# Binder design notes: a three-helix minibinder against a DUF4296 domain-containing protein

The target is a DUF4296 domain-containing protein from an unclassified member of the Pelagibacteraceae.

Target sequence: MRKIFLLILVFFYNNLFAYNEDEIICVATYELAIDFFIQMKDEKTSQDIFLRKQELLNKYEEGHFPSEDIEFMRTEIHYAWSNNFDFLPPILENCIKNVK

Starting binder, the first template: MSEEERRRKEQLIRLAEDLMEMVRDYMEENPDLPPEIRRAFERLYRDLGREVERLRRAERLDAEAAKSRLSAAAMELLRLIRAARAAQ

In silico complex, binder last:
């Protein structure tokens, strides 16, 4: 029992903070980027980003969708981007390259 | 260094300095951060400062490497903001 519990904690630690955090951040980033490229009338880019967002969301079963965490991150990223227009592109690039 | 390369270097420096300002401002607005989280923000600030110095000294700009490091730093900032919220 105790050894199994320790193995579970190590497993969760290795997966919990690196993987799920980045997916939540990237879904929020994609939502903002989709809105931006729609405003810029770049339908191709907005569609590509929408598909990437849907791929990440498909990892979450219905009822386990982390909508509150996504909404928090969207608000934080939106405020950072509003103050520094150079903020969003590096996050978006990191998401596209490194988070699948 | 070409004029376009110099402009790109200046843009990357400005991004790094903007990230440093965000880190500092967040720590000032949140004086009650748990010590581990505050230390991680402080480490991020120092890493960004080293990136600014690396960019300023560079005779040849490796823009893709610098962009990659700044993208990772921006992601880390967001992870730390999430961690700070969870600690509250």
């Amino acid at each position: 029992m105790r050894k199994i519990f320790l193995l579970i904690l190590v497993f969760f630690y290795n997966n919990l903070f690196a993987y799920n955090e980045d997916e939540i951040i990237c879904v929020a980033t994609y939502e903002l980027a989709i809105d931006f490229f729609i405003q810029m009338k770049d339908e191709k880019t907005s569609q590509d980003i929408f598909l990437r967002k849907q791929e990440l969301l498909n990892k979450y079963e219905e009822g386990h969708f982390p909508s509150e965490d996504i909404e928090f991150m969207r608000t934080e990223i939106h405020y950072a981007w509003s103050n520094n227009f150079d903020f969003l592109p590096p996050i978006l690039e990191n998401c596209i390259k490194n988070v699948k | 260094m070409s004029e376009e390369e110099r402009r790109r270097k200046e843009q990357l420096i400005r991004l790094a300095e903007d990230l440093m300002e965000m880190v500092r401002d967040y720590m000032e607005e949140n004086p009650d951060l748990p010590p581990e989280i505050r230390r991680a923000f402080e480490r991020l600030y120092r890493d960004l400062g080293r990136e600014v110095e690396r960019l300023r000294r560079a005779e040849r700009l490796d823009a893709e490497a610098a962009k990659s490091r700044l993208s990772a730093a921006a992601m880390e900032l967001l992870r730390l903001i999430r961690a700070a919220r969870a600690a509250q």

Every structure here is modelled, and every change in binding comes from a computational model that scores predicted interfaces; nothing has been measured.

## Serine in place of Leu78

Leu78 sits on the binder's third helix and packs against the target's Ile25, Met73, Ile77, Phe87 and Ile91. This variant puts serine there. It is predicted to bind much more weakly, so the template stays as it is. The model finds no dependable placement for the variant, leaving no new contacts to read. A likely reason is that a small, polar side chain cannot replace leucine's greasy bulk among so many hydrophobic neighbors.

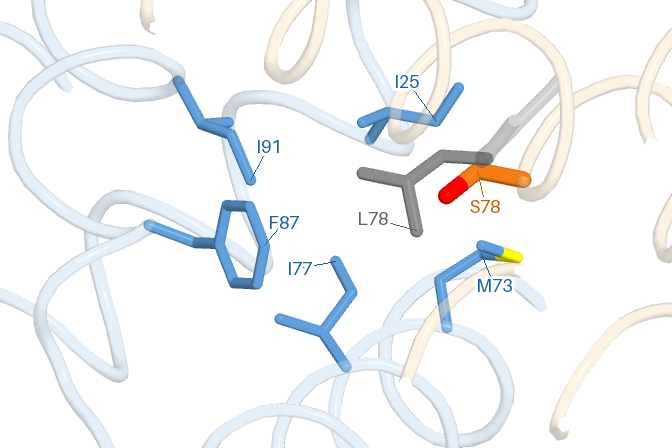
Serine in place of Leu78, with the old side chain in gray, the new one in orange and the target's Ile25, Met73, Ile77, Phe87 and Ile91 in blue. The close-ups each come from a single predicted structure, whose polar contacts are dashed; a bond that most other predictions lack is treated as absent in the text.

## Leucine in place of Ala74

Ala74, also on helix 3, rests against the target's Ile91. Leucine keeps the position hydrophobic but adds bulk. The change is expected to reduce affinity sharply, and the template is kept. Again the binder has no reliable modelled position, so the contacts cannot explain the loss. Perhaps the larger side chain lacks room in this template.

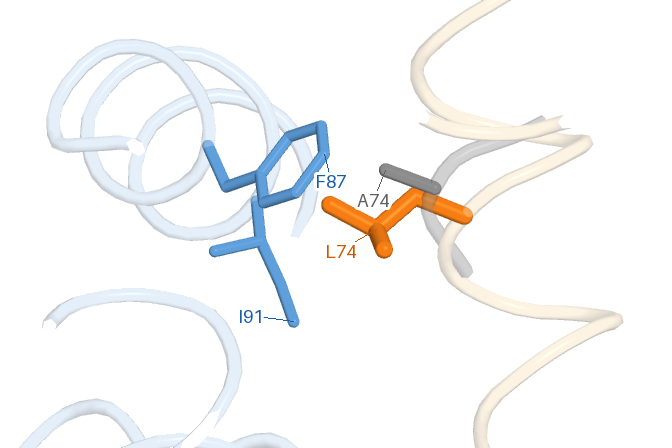
Leucine in place of Ala74, shown with the target's Phe87 and Ile91.

## Methionine in place of Leu15, with tyrosine in place of Leu77

Two changes arrive together. Leu15, on helix 1, packs against the target's Asp86 and Pro90; Leu77, on helix 3, has only a marginal contact with the target's Phe87. The pair is predicted to be beneficial, and both changes enter the template. Met15 keeps the contacts of the old leucine, while Tyr77 now packs on Phe87, although the binder's Leu19 lets go of that same residue. The added aromatic contact may help, but the two changes are never tested apart, so neither can claim the gain.

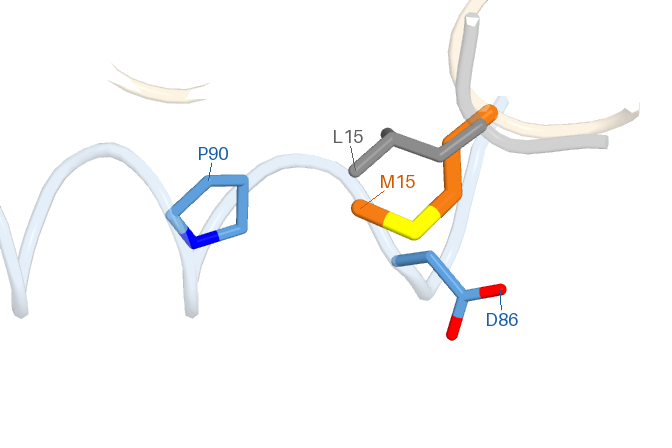
Methionine in place of Leu15, shown with the target's Asp86 and Pro90.

## Leucine in place of Met75

Met75 on helix 3 lies against the target's Asp22, Ile25, Ile91 and Asn94. Leucine is similarly hydrophobic but shorter and branched. Predicted affinity falls steeply, and the template is unchanged. Leu75 holds on to Ile25 alone. Elsewhere the binder's Met15 and Leu78 pick up the target's Phe87 and Trp81, but Met15 loses Pro90, Asp18 loses Asn84 and Met22 loses Phe87. Leucine probably lacks the reach to span the groove that methionine fills.

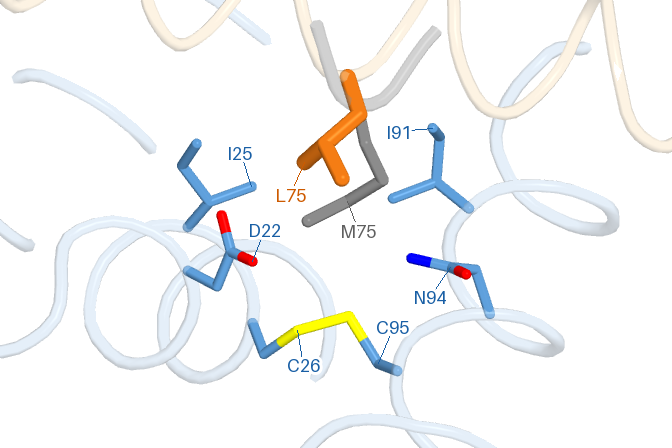
Leucine in place of Met75, shown with the target's Asp22, Ile25, Cys26, Ile91, Asn94 and Cys95.

## Tyrosine in place of Arg82

Arg82, on helix 3, forms salt bridges with the target's Glu21 and Asp69 and packs against Glu21 and Met73. Tyrosine gives up the positive charge for an aromatic ring with a hydroxyl. The variant is predicted to bind more tightly and becomes the template. Tyr82 packs on Glu21, Ile24, Asp69 and Met73 and hydrogen-bonds to Asp69; Met15 loses its contact with Asp86. Tyrosine likely suits this mixed surface because it offers hydrophobic area and a polar group at once.

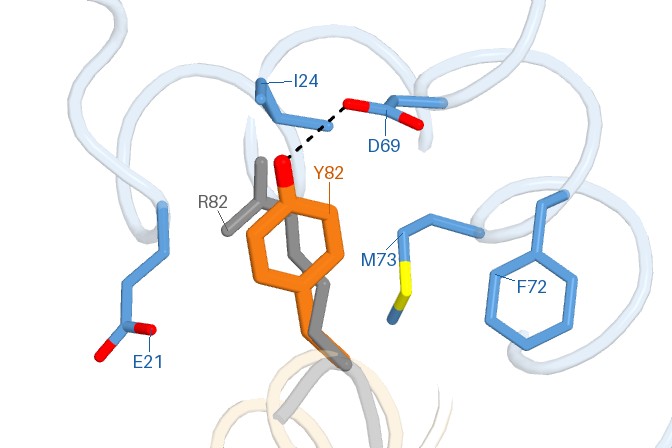
Tyrosine in place of Arg82, shown with the target's Glu21, Ile24, Asp69, Phe72 and Met73.

## Tyrosine in place of Ile81

Next to the new Tyr82, Ile81 packs on the target's Phe72 and Glu76. Here tyrosine replaces it. The complex is predicted to be strongly destabilized, and isoleucine stays. No trustworthy arrangement emerges from the model, so the reason must be tentative: the larger, more polar side chain may not fit where the compact isoleucine does.

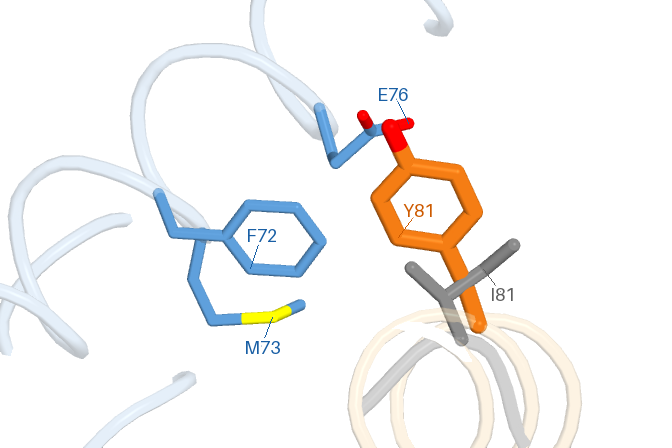
Tyrosine in place of Ile81, with the variant laid onto the earlier design's pose and the target's Phe72, Met73 and Glu76 shown.

## Leucine in place of Ala72

Ala72, on helix 3, comes only marginally near the target's Asn94. Leucine makes the side chain much larger. This is predicted to be highly deleterious, and the template is retained. Leu72 itself gains nothing new, and the damage shows elsewhere: Met15 loses Pro90, while Met22 and Tyr77 lose Phe87, with only Leu19 gaining Phe87. The extra bulk may push the helix off its preferred seat.

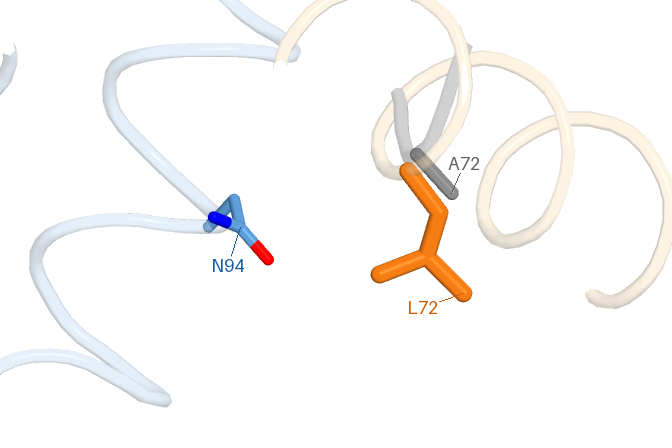
Leucine in place of Ala72, shown with the target's Asn94.

## Glutamate in place of Ser71

The side chain of Ser71, on helix 3, hydrogen-bonds to the backbone of the target's Pro90 and packs on that residue. Glutamate is longer and negatively charged. Predicted affinity drops by a large margin, so serine remains. Glu71 still packs on Pro90 and gains a salt bridge with Lys97, but it loses the backbone hydrogen bond and sits close to Glu93, which carries the same charge. That lost bond and the repulsion plausibly outweigh the new salt bridge.

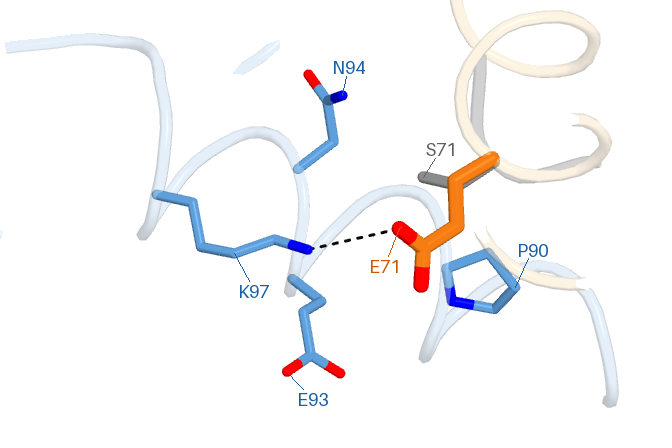
Glutamate in place of Ser71, shown with the target's Pro90, Glu93, Asn94 and Lys97.

## Phenylalanine in place of Met75

Met75 still packs on the target's Asp22, Ile25, Ile91 and Asn94. Phenylalanine brings a rigid aromatic ring. The change is expected to reduce affinity, though less drastically than leucine did, and methionine stays. Phe75 keeps all the old contacts and adds Cys26 and Cys95, yet Met22 and Tyr77 both lose Phe87. More contacts at one position thus do not ensure a better complex; the stiff ring may fit only by disturbing its surroundings.

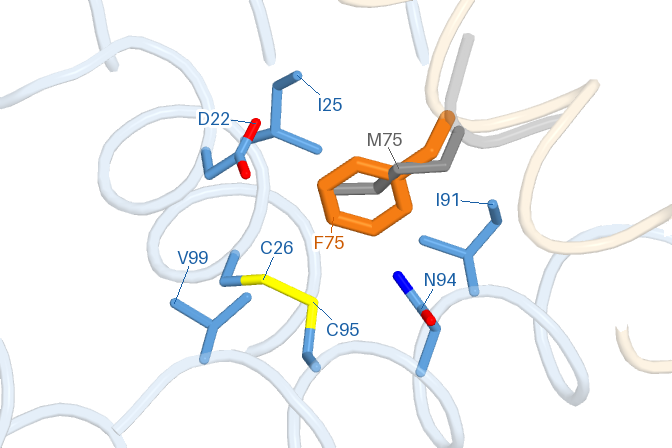
Phenylalanine in place of Met75, shown with the target's Asp22, Ile25, Cys26, Ile91, Asn94, Cys95 and Val99.

## Glycine in place of Ala74

In the current template Ala74 packs on both Phe87 and Ile91 of the target. Glycine removes its methyl group. The effect is predicted to be neutral, and the template does not change. Gly74 only grazes the same two residues, and Tyr82 loses Ile24, while Met15 regains Asp86. Alanine's small side chain probably contributes little here.

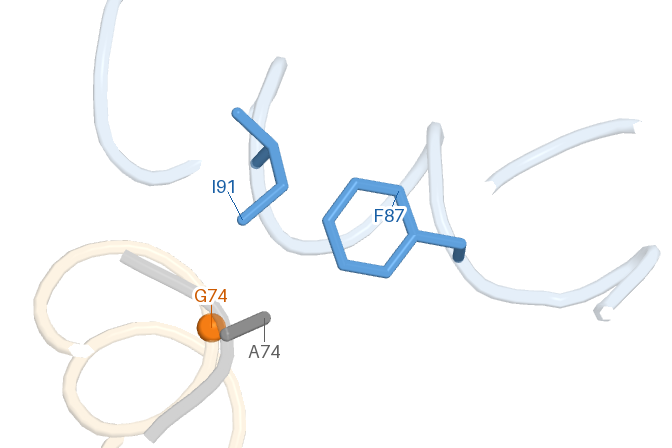
Glycine in place of Ala74, shown with the target's Phe87 and Ile91.

## Glutamine in place of Ser71, with aspartate in place of Arg85

Ser71 holds the Pro90 backbone as before, and Arg85, farther along helix 3, makes a salt bridge with the target's Asp69 and packs on Phe72. Both are replaced at once. The double variant is predicted to bind far more weakly and is set aside. The binder settles in a different pose: Gln71 packs on the target's Phe85, while Asp85 pairs with Lys97, touches Ile96 and lies near the like-charged Glu93. Reversing the charge at 85 forfeits the attraction to Asp69, a plausible cost, but the changes cannot be judged separately.

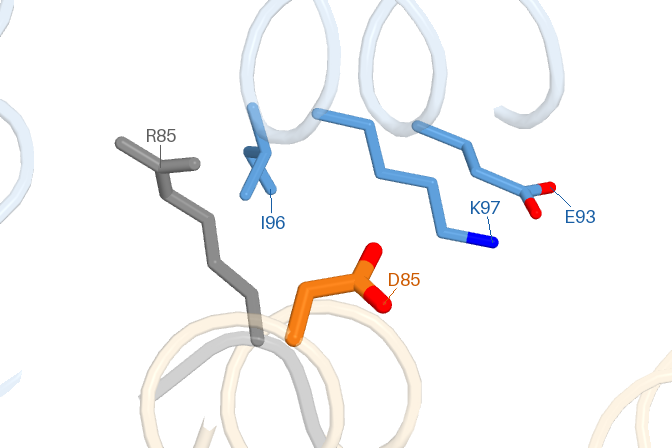
Aspartate in place of Arg85, with the old binder laid onto the new pose and the target's Glu93, Ile96 and Lys97 shown.

## Arginine in place of Met75

Met75 has the same four target neighbors as before: Asp22, Ile25, Ile91 and Asn94. Arginine is long too, but charged. The complex is predicted to be severely destabilized, and methionine is kept. The model cannot place this variant dependably. Burying a charge beside Ile25 and Ile91 is a likely cost, even with the acidic Asp22 nearby.

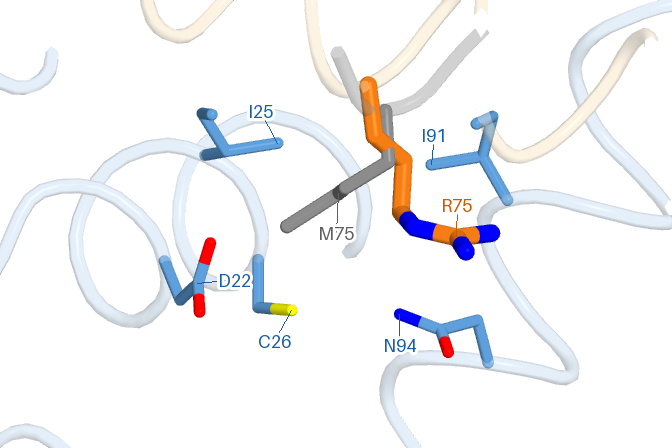
Arginine in place of Met75, shown with the target's Asp22, Ile25, Cys26, Ile91 and Asn94.

## Proline in place of Asp18, with glycine in place of Ala72

Asp18 on helix 1 packs on the target's Asn84, and Ala72 on helix 3 only skirts Asn94. The two change together. Predicted affinity stays about level, so the template is left alone. Pro18 still packs on Asn84, and Gly72 is as marginal as the alanine was. The unchanged contacts fit the flat result, though opposing effects could also cancel.

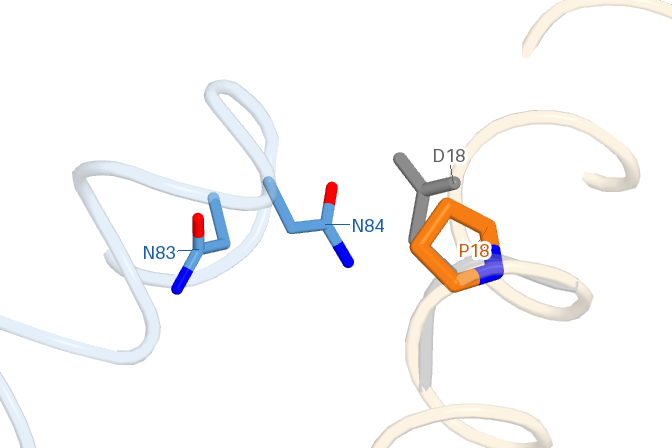
Proline in place of Asp18, shown with the target's Asn83 and Asn84.

## Leucine in place of Ala74, on the updated template

Leucine returns to position 74, now alongside Met15, Tyr77 and Tyr82. The alanine there packs on the target's Phe87 and Ile91. This time the change is predicted to enhance affinity, and it joins the template. Leu74 touches Phe87, Pro90 and Ile91; Met15 gains Asp86 and Phe87 but loses Pro90, Asp18 hydrogen-bonds to Asn84, and Met75 loses Asp22 and Ile91. Added hydrophobic surface is a reasonable explanation for the gain, but the contacts do not show why the same change fails in the starting design.

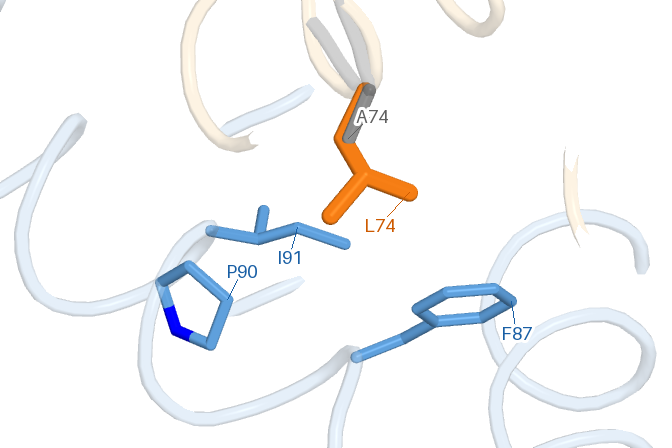
Leucine in place of Ala74, with the old binder laid onto the new pose and the target's Phe87, Pro90 and Ile91 shown.

## Tyrosine in place of Ile81, on the updated template

Ile81 still packs on the target's Phe72 and Glu76, and tyrosine is tried there again, now beside Leu74. Predicted affinity again falls heavily, and isoleucine stays. As before, no dependable pose is available to explain it; limited room for the larger side chain remains a guess.

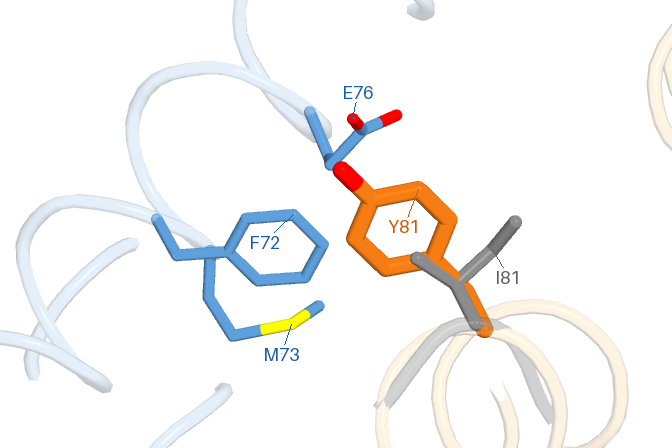
Tyrosine in place of Ile81 on the updated template, with the variant laid onto the earlier design's pose and the target's Phe72, Met73 and Glu76 shown.

## Aspartate in place of Glu64

Glu64, near the start of helix 3, has no lasting contact with the target in this template. Aspartate keeps the negative charge on a shorter side chain. The variant is predicted to bind more tightly and becomes the template. Asp64 makes no steady target contact either, so the interface offers no explanation for the gain.

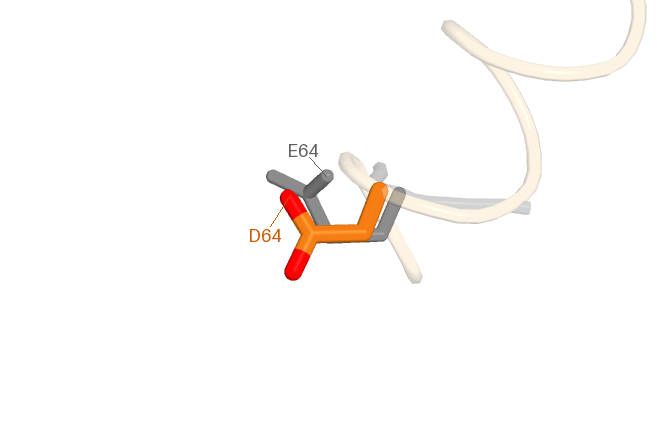
Aspartate in place of Glu64, with no target residue close enough to be drawn.

## The best design

The last variant is the overall best, and its predicted improvement over the starting binder is large. It carries Met15, Asp64, Leu74, Tyr77 and Tyr82.

Final binder: MSEEERRRKEQLIRMAEDLMEMVRDYMEENPDLPPEIRRAFERLYRDLGREVERLRRAERLDADAAKSRLSAALMEYLRLIYAARAAQ

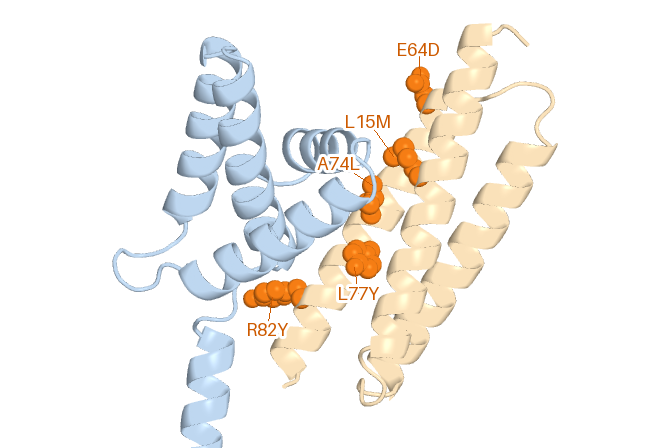
The whole final complex, with the target in pale blue, the binder in pale orange and the side chains that differ from the start as orange spheres.

## What this target wants from a binder

The predictions favor a third helix with a hydrophobic face. Leu78 belongs among the target's Ile25, Met73, Ile77 and Ile91, and serine fails there. Position 75 favors methionine: leucine, phenylalanine and arginine all do worse. Position 81 favors isoleucine against Phe72 and Glu76, with tyrosine rejected twice. Position 74 accepts alanine or glycine, and rewards leucine only in the later template.

Around this core, polar groups need matching partners. Tyrosine at 82 suits the mixed patch of Glu21, Ile24, Asp69 and Met73. Serine at 71 holds the Pro90 backbone; glutamate is costly there, and glutamine fails alongside the change at 85. Arg79 and Arg85 pair with the target's Asp22 and Asp69, but Arg79 is never varied and Arg85 only in that double change, so their importance is inferred.

On helix 1, Met15 and Met22 meet Phe87, and Asp18 meets Asn84, though proline at 18 is tolerated when paired with glycine at 72. The benefit of Met15 cannot be separated from that of Tyr77, which has no steady target contact in the final model. The main things to avoid are bulk at 72, charge at 75 and extra negative charge near Glu93.